# Mutating a minibinder against a DUF2849 domain-containing protein

The target is a DUF2849 domain-containing protein from Alphaproteobacteria.

Target sequence: MSTPLNMISANDLRTGLNVYFSQEGEATTWHTDAAKASVYAEDTVEAAFALAKKDMDQNVVVDCVIVPVDENHTPLTTREKIRAGGPSTAYGAQ

Starting binder sequence: MSLEEYMDLISFLRKLKRQLKKNPDLTKEQKRDIKDFLRRIYRMASMEDSDESYELRRLAREVMKILDAN

Backbone model:
Amino acid sequence: MSTPLNMISANDLRTGLNVYFSQEGEATTWHTDAAKASVYAEDTVEAAFALAKKDMDQNVVVDCVIVPVDENHTPLTTREKIRAGGPSTAYGAQ
Amino acid sequence: MSLEEYMDLISFLRKLKRQLKKNPDLTKEQKRDIKDFLRRIYRMASMEDSDESYELRRLAREVMKILDAN
Repeated sequence: MSTPLNMISANDLRTGLNVYFSQEGEATTWHTDAAKASVYAEDTVEAAFALAKKDMDQNVVVDCVIVPVDENHTPLTTREKIRAGGPSTAYGAQ
Repeated sequence: MSLEEYMDLISFLRKLKRQLKKNPDLTKEQKRDIKDFLRRIYRMASMEDSDESYELRRLAREVMKILDAN
């Protein structure tokens, strides 16, 4: 019914925190704040996923996944809702 | 830690183990950061006496062994 929206998620390799992919010009970044993440339509998400996988290949992040989301950037599947609520403690800082 | 946090970390360490077995090329800085992360997880899990805490500790030791071997 609604236009499908997608984000790309992974886990930060160093901390295990759930992070979301963002493109800022030609630069790629990963944010714990889903509001900062880039959102993609079905016809554009695959190109973005290829960029995210380059970061995964460099061991920046682990397990890149395309995540369907609603208009509020909330994952539509139960599994990804659980992942989004994953470890929120600053294990690396604390 | 909550049960949800334990299960997320367990899932993450399993994925991390799998990825590092396929691509073990890490910088010294990456290794150090991961080891520090694993030590913190191990310490936090050691405060509890649950099946989840034992599994998380076990996985942390397994990933540490991969880092030390490579």

All structures and binding effects described here are computed, not measured.

## 1. Leu16Trp

Leu16Trp, in the binder's first helix, is predicted to be deleterious relative to the starting design. Leucine rests against target Leu13, whereas the tryptophan mutant cannot be placed reliably on the target. The indole ring is probably too large for this hydrophobic contact.

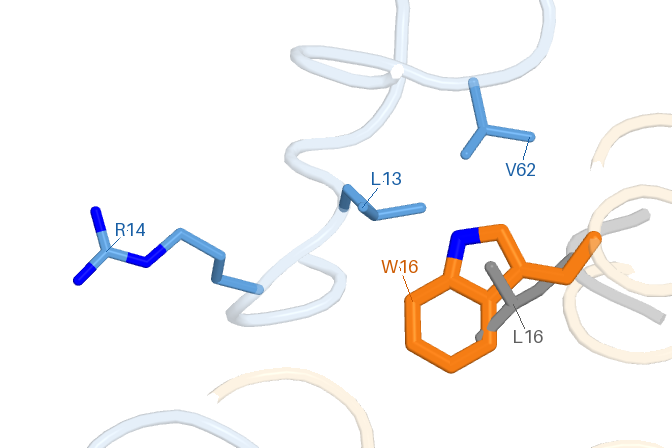
Leu16Trp, with the old side chain in gray, the new one in orange, and target Leu13, Arg14 and Val62 in blue. Only one of the repeated predictions is pictured each time, with dashes for its possible hydrogen bonds; only those that persist from model to model count as bonds in the text.

## 2. Gln19Phe

With Gln19Phe, also in helix 1, predicted affinity is far lower. Glutamine hydrogen-bonds to target Asn59 and the backbone of Met56 and Val61, while lying against Val62. A phenyl ring cannot make these bonds, which may be why no dependable binding mode emerges.

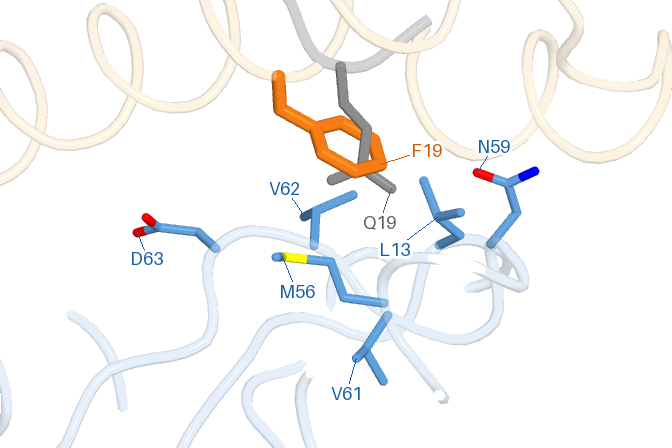
Gln19Phe beside target Met56, Asn59, Val61 and Val62.

## 3. Gln19Ile

The Gln19Ile mutant is expected to be a much weaker binder, and its position on the target is uncertain. Isoleucine is smaller than phenylalanine but also lacks glutamine's amide, suggesting that lost hydrogen bonding matters beyond the bulk of a ring.

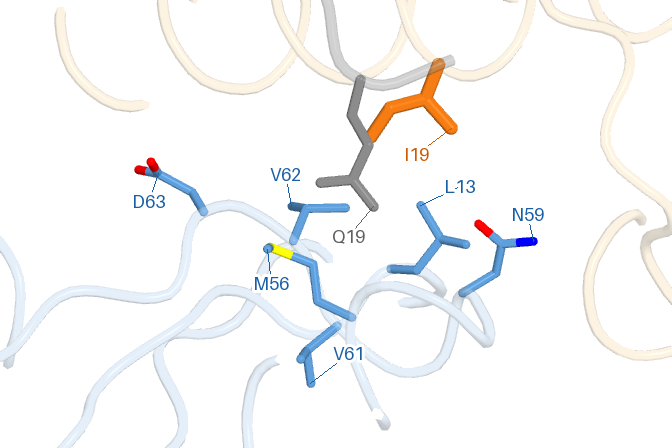
Gln19Ile with target Met56, Asn59, Val61 and Val62.

## 4. Gln19Tyr

Gln19Tyr is predicted to be strongly deleterious, and yields no well-defined complex. Tyrosine can hydrogen-bond, but its hydroxyl sits at the end of a rigid ring and presumably cannot reproduce the geometry of glutamine's amide.

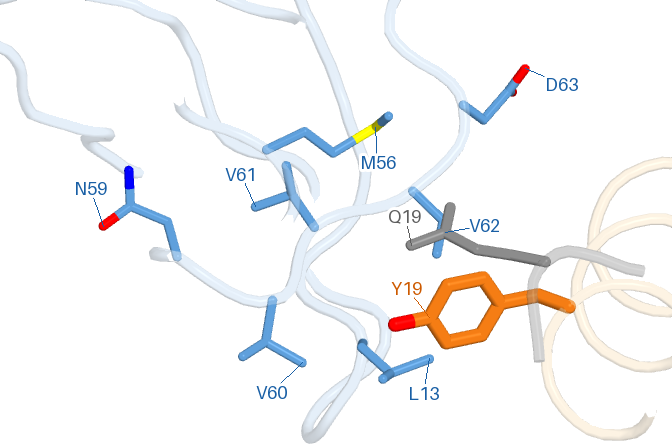
Gln19Tyr near target Met56, Asn59, Val60, Val61 and Val62.

## 5. Lys15Gln

Lys15Gln, in helix 1, is predicted to be neutral, so the starting design remains the current lead. Lysine forms a salt bridge with target Asp63, while glutamine stays against that residue and hydrogen-bonds to it. An uncharged polar partner appears to serve about as well.

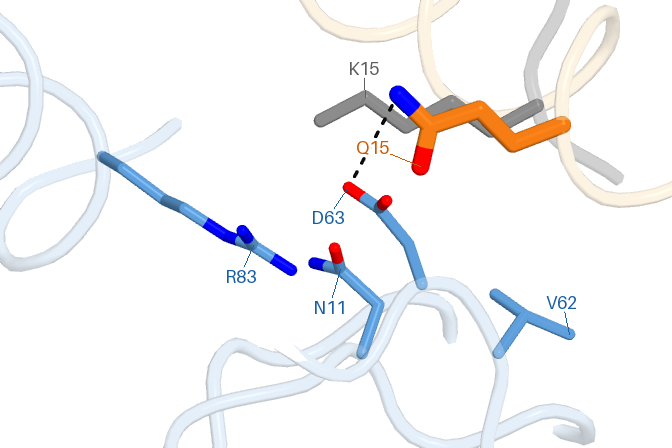
Lys15Gln with target Asn11, Val62, Asp63 and Arg83.

## 6. Phe12Asp

Predicted affinity is far lower for Phe12Asp in helix 1. The phenyl ring covers target Asn11, Gly16 and Val62, and with aspartate the binder finds no trustworthy placement. The mutation likely removes useful packing while putting a charge where it is costly to shed water.

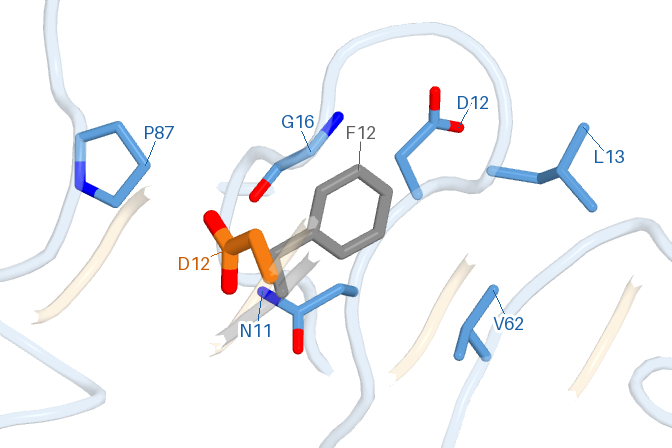
Phe12Asp, laid onto the earlier design's pose, with target Asn11, Asp12, Gly16 and Val62.

## 7. Gln19Val

Gln19Val is expected to give a weaker binder. Valine cannot replace the hydrogen bonds to target Met56, Asn59 and Val61, and the modelled arrangement is unreliable. The penalty is milder than for the other replacements, though the contacts do not show why.

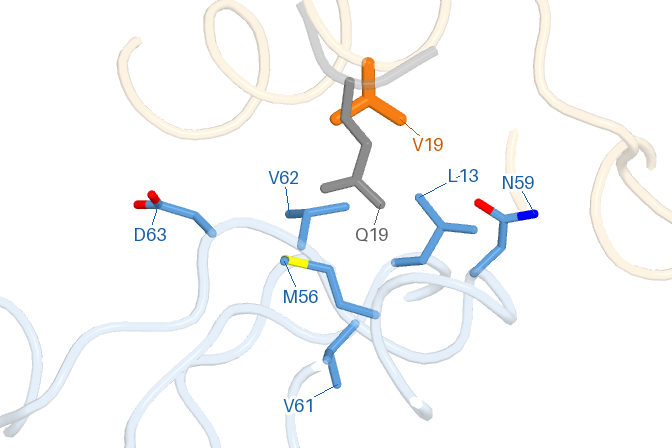
Gln19Val beside target Met56, Asn59, Val61 and Val62.

## 8. Asp8Tyr

Asp8Tyr, in helix 1, is predicted to be beneficial, and this mutant becomes the current lead. Aspartate only touches target Gly86 and Pro87. Tyrosine keeps those contacts, reaches Arg83, and hydrogen-bonds to Asn11 and the backbone of Gly16 and Asn18. Elsewhere, binder Ile41 meets target Tyr91. The gain plausibly comes from exchanging an unpaired charge for a neutral group that bonds to the target.

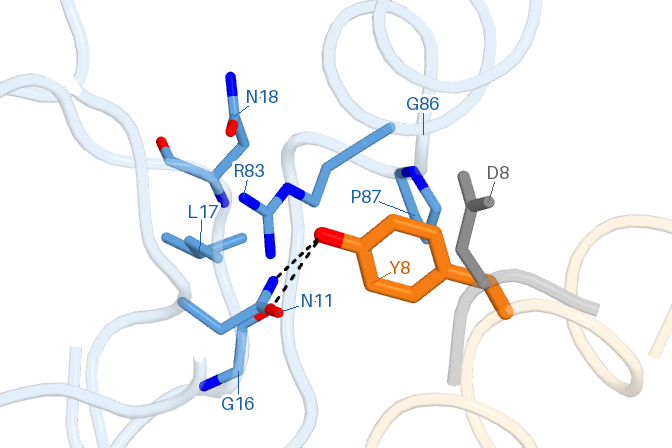
Asp8Tyr among target Asn11, Gly16, Asn18, Arg83, Gly86 and Pro87.

## 9. Ile34Arg

In helix 2, Ile34Arg lowers predicted affinity sharply. Isoleucine makes a hydrophobic contact with target Leu13, while the arginine mutant has no convincing docked structure. A long, charged side chain probably suits this nonpolar spot poorly, especially with target Arg14 nearby.

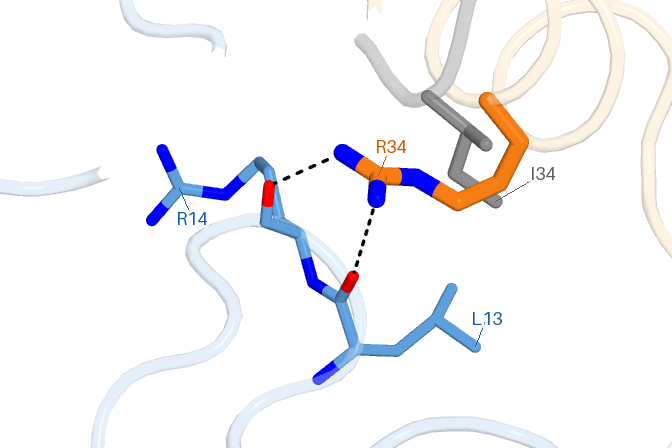
Ile34Arg with target Leu13 and Arg14.

## 10. Tyr8Gln

Tyr8Gln leaves predicted affinity about the same, and the current lead keeps Tyr8. Glutamine gives up tyrosine's hydrogen bonds but bonds to the backbone of target Ile82 and still touches Gly86. Binder Leu9 gains contact with target Pro87, while binder Arg40 leaves target Gly92. Position 8 therefore seems to need a neutral hydrogen-bonding group more than a ring.

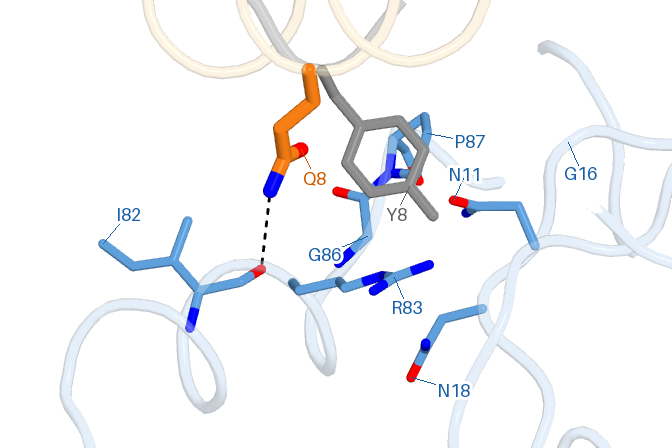
Tyr8Gln among target Asn11, Gly16, Asn18, Ile82 and Gly86.

## 11. Phe37Asn

With Phe37Asn in helix 2, the design is expected to be a much stronger binder, and the mutation joins Tyr8 in the current lead. Phenylalanine lies against target Tyr91 and Gly92. Asparagine instead sits on target Thr15 and hydrogen-bonds to the backbone of Arg14 and Thr15.

There are losses too: binder Leu9 leaves target Tyr91, binder Arg40 no longer bonds to that residue's backbone, and binder Phe12 parts from target Val62. Satisfying the loop's backbone with a compact amide apparently outweighs them.

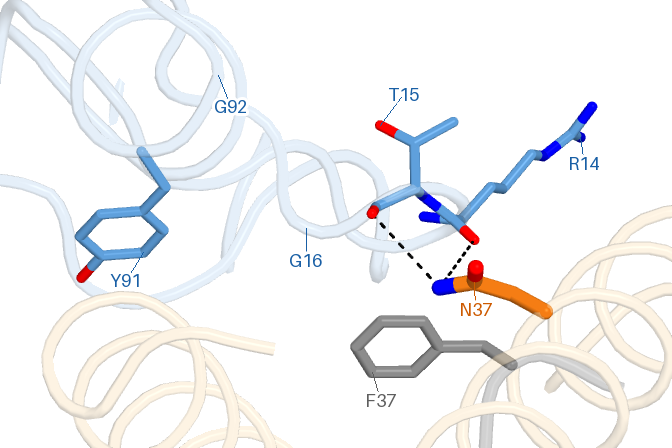
Phe37Asn with target Arg14, Thr15, Tyr91 and Gly92.

## 12. Glu5Tyr

Glu5Tyr, early in helix 1, is predicted to be neutral and is not kept. Glutamate touches target Pro87, whereas tyrosine makes no lasting contact with the target. This peripheral interaction seems to contribute little.

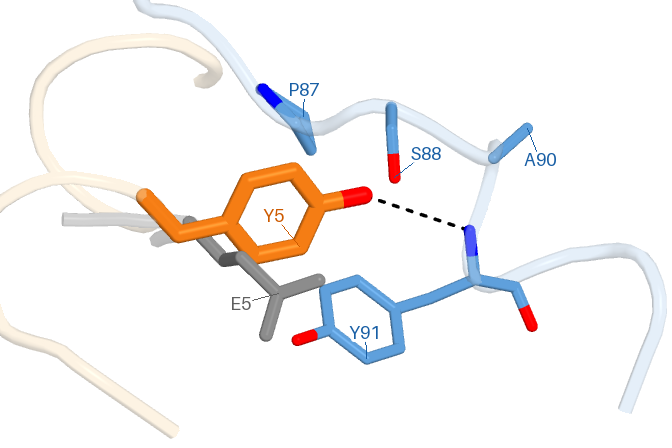
Glu5Tyr near target Pro87, Ser88, Ala90 and Tyr91.

## 13. Gln19Phe

Gln19Phe, now alongside Tyr8 and Asn37, is predicted to be strongly deleterious. The ring settles against target Leu13, Asn59 and Val62, but glutamine's hydrogen bonds disappear. Binder Leu16 also loses target Leu13, and binder Asn23 loses its bonds to target Asp57 and Asn59. This suggests that Gln19 both anchors the binder and helps hold its neighbours in place.

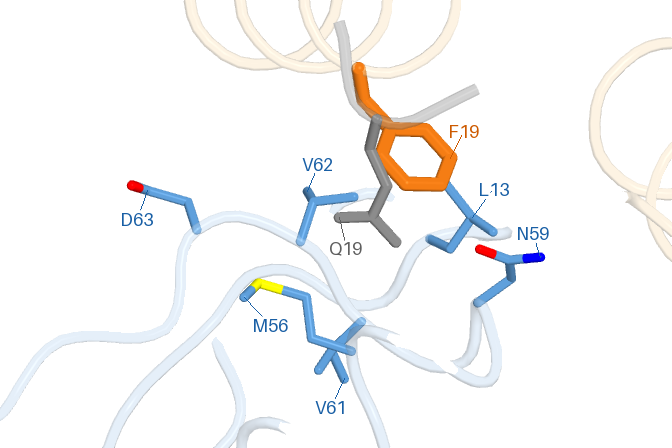
Gln19Phe with target Leu13, Met56, Asn59, Val61 and Val62.

## 14. Asp25Glu

Predicted affinity is essentially unchanged by Asp25Glu, in the loop after helix 1, so Asp25 stays. Either residue bonds to target Asn59 through its own backbone, which may explain why side-chain length matters little. Binder Asn23 loses its bond to the backbone of target Asp57 at no evident cost.

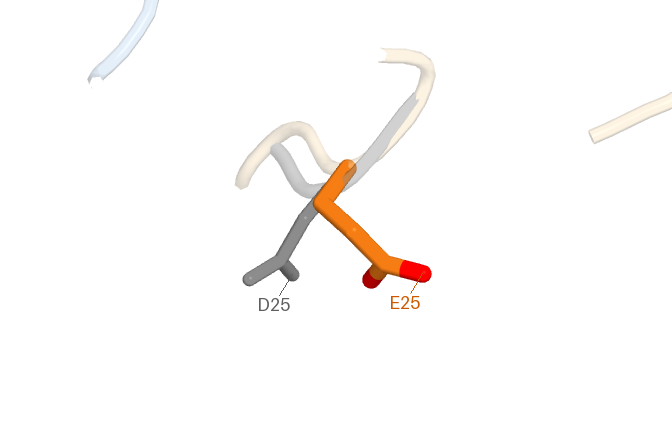
Asp25Glu, with no target residue near enough to be drawn.

## 15. Ile34Val

Ile34Val gives higher predicted affinity and is carried into the current lead. Valine, like isoleucine, contacts target Leu13. Around it, binder Leu26 now reaches Leu13 too, binder Gln30 bonds to the backbone of target Gln58, and, farther away, binder Lys15 bonds to target Asn11. A smaller side chain that remains nonpolar may let the surfaces fit more closely.

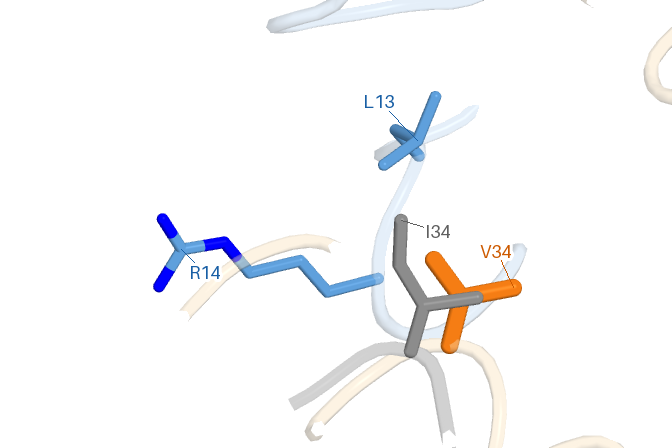
Ile34Val beside target Leu13 and Arg14.

## 16. Glu29Lys

The charge reversal Glu29Lys, in helix 2, is predicted to be neutral and is not adopted. Glutamate only grazes target Arg14, and lysine has no persistent partner, so charge here appears unimportant. Binder Leu26 and Asn37 lose their packing against target Leu13 and Thr15, respectively, with little apparent effect.

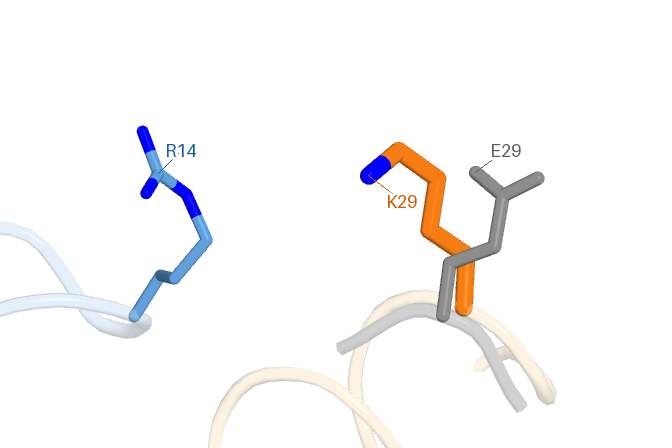
Glu29Lys with target Arg14.

## 17. Phe12Arg

The Phe12Arg mutant is expected to be a far weaker binder. Arginine retains the contacts with target Asn11 and Gly16 and adds a bond to the Gly16 backbone. However, binder Tyr8 loses its bonds to target Gly16 and Asn18, and binder Lys15 its bond to target Asn11. Arginine may compete with these neighbours, and together with Phe12Asp, the result suggests that this site tolerates neither charge.

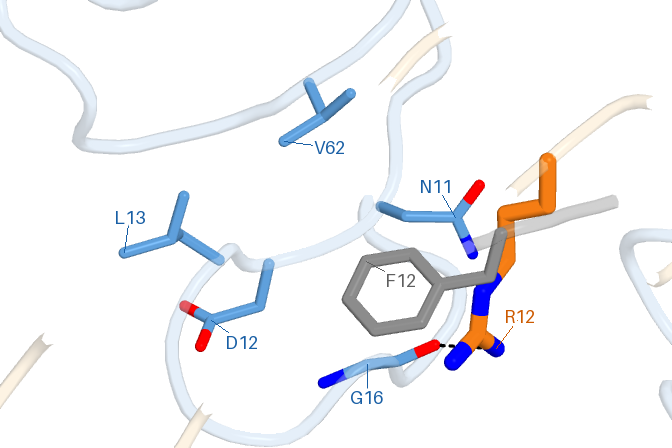
Phe12Arg among target Asn11, Asp12, Leu13, Gly16 and Val62.

## What the predictions favor

The best design overall combines Asp8Tyr, Ile34Val and Phe37Asn. Its predicted affinity is far higher than that of the starting design, and its interface is modelled with confidence.

Final binder sequence: MSLEEYMYLISFLRKLKRQLKKNPDLTKEQKRDVKDNLRRIYRMASMEDSDESYELRRLAREVMKILDAN

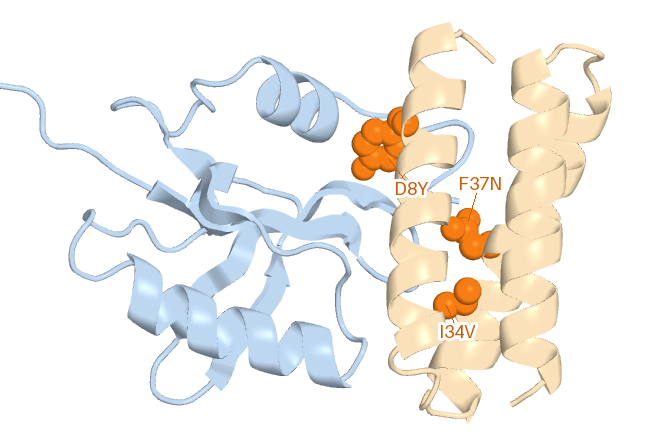
The final complex, with the target in pale blue, the binder in pale orange, and side chains that differ from the start as orange spheres.

The predictions favor neutral polar side chains that reach the target's backbone. On the binder, that means glutamine at 19 for target Met56 and Val61, asparagine at 37 for target Arg14 and Thr15, and tyrosine or glutamine at 8. Nonpolar packing supports these bonds: binder Phe12 covers target Asn11 and Gly16, while binder Leu16 and Val34 offer modest aliphatic groups to target Leu13. Binder positions 5, 15, 25 and 29 tolerate the mutations tried.

The predictions disfavor aromatic or branched hydrophobic replacements for Gln19, charge at 12, and large side chains facing target Leu13, such as tryptophan at 16 or arginine at 34.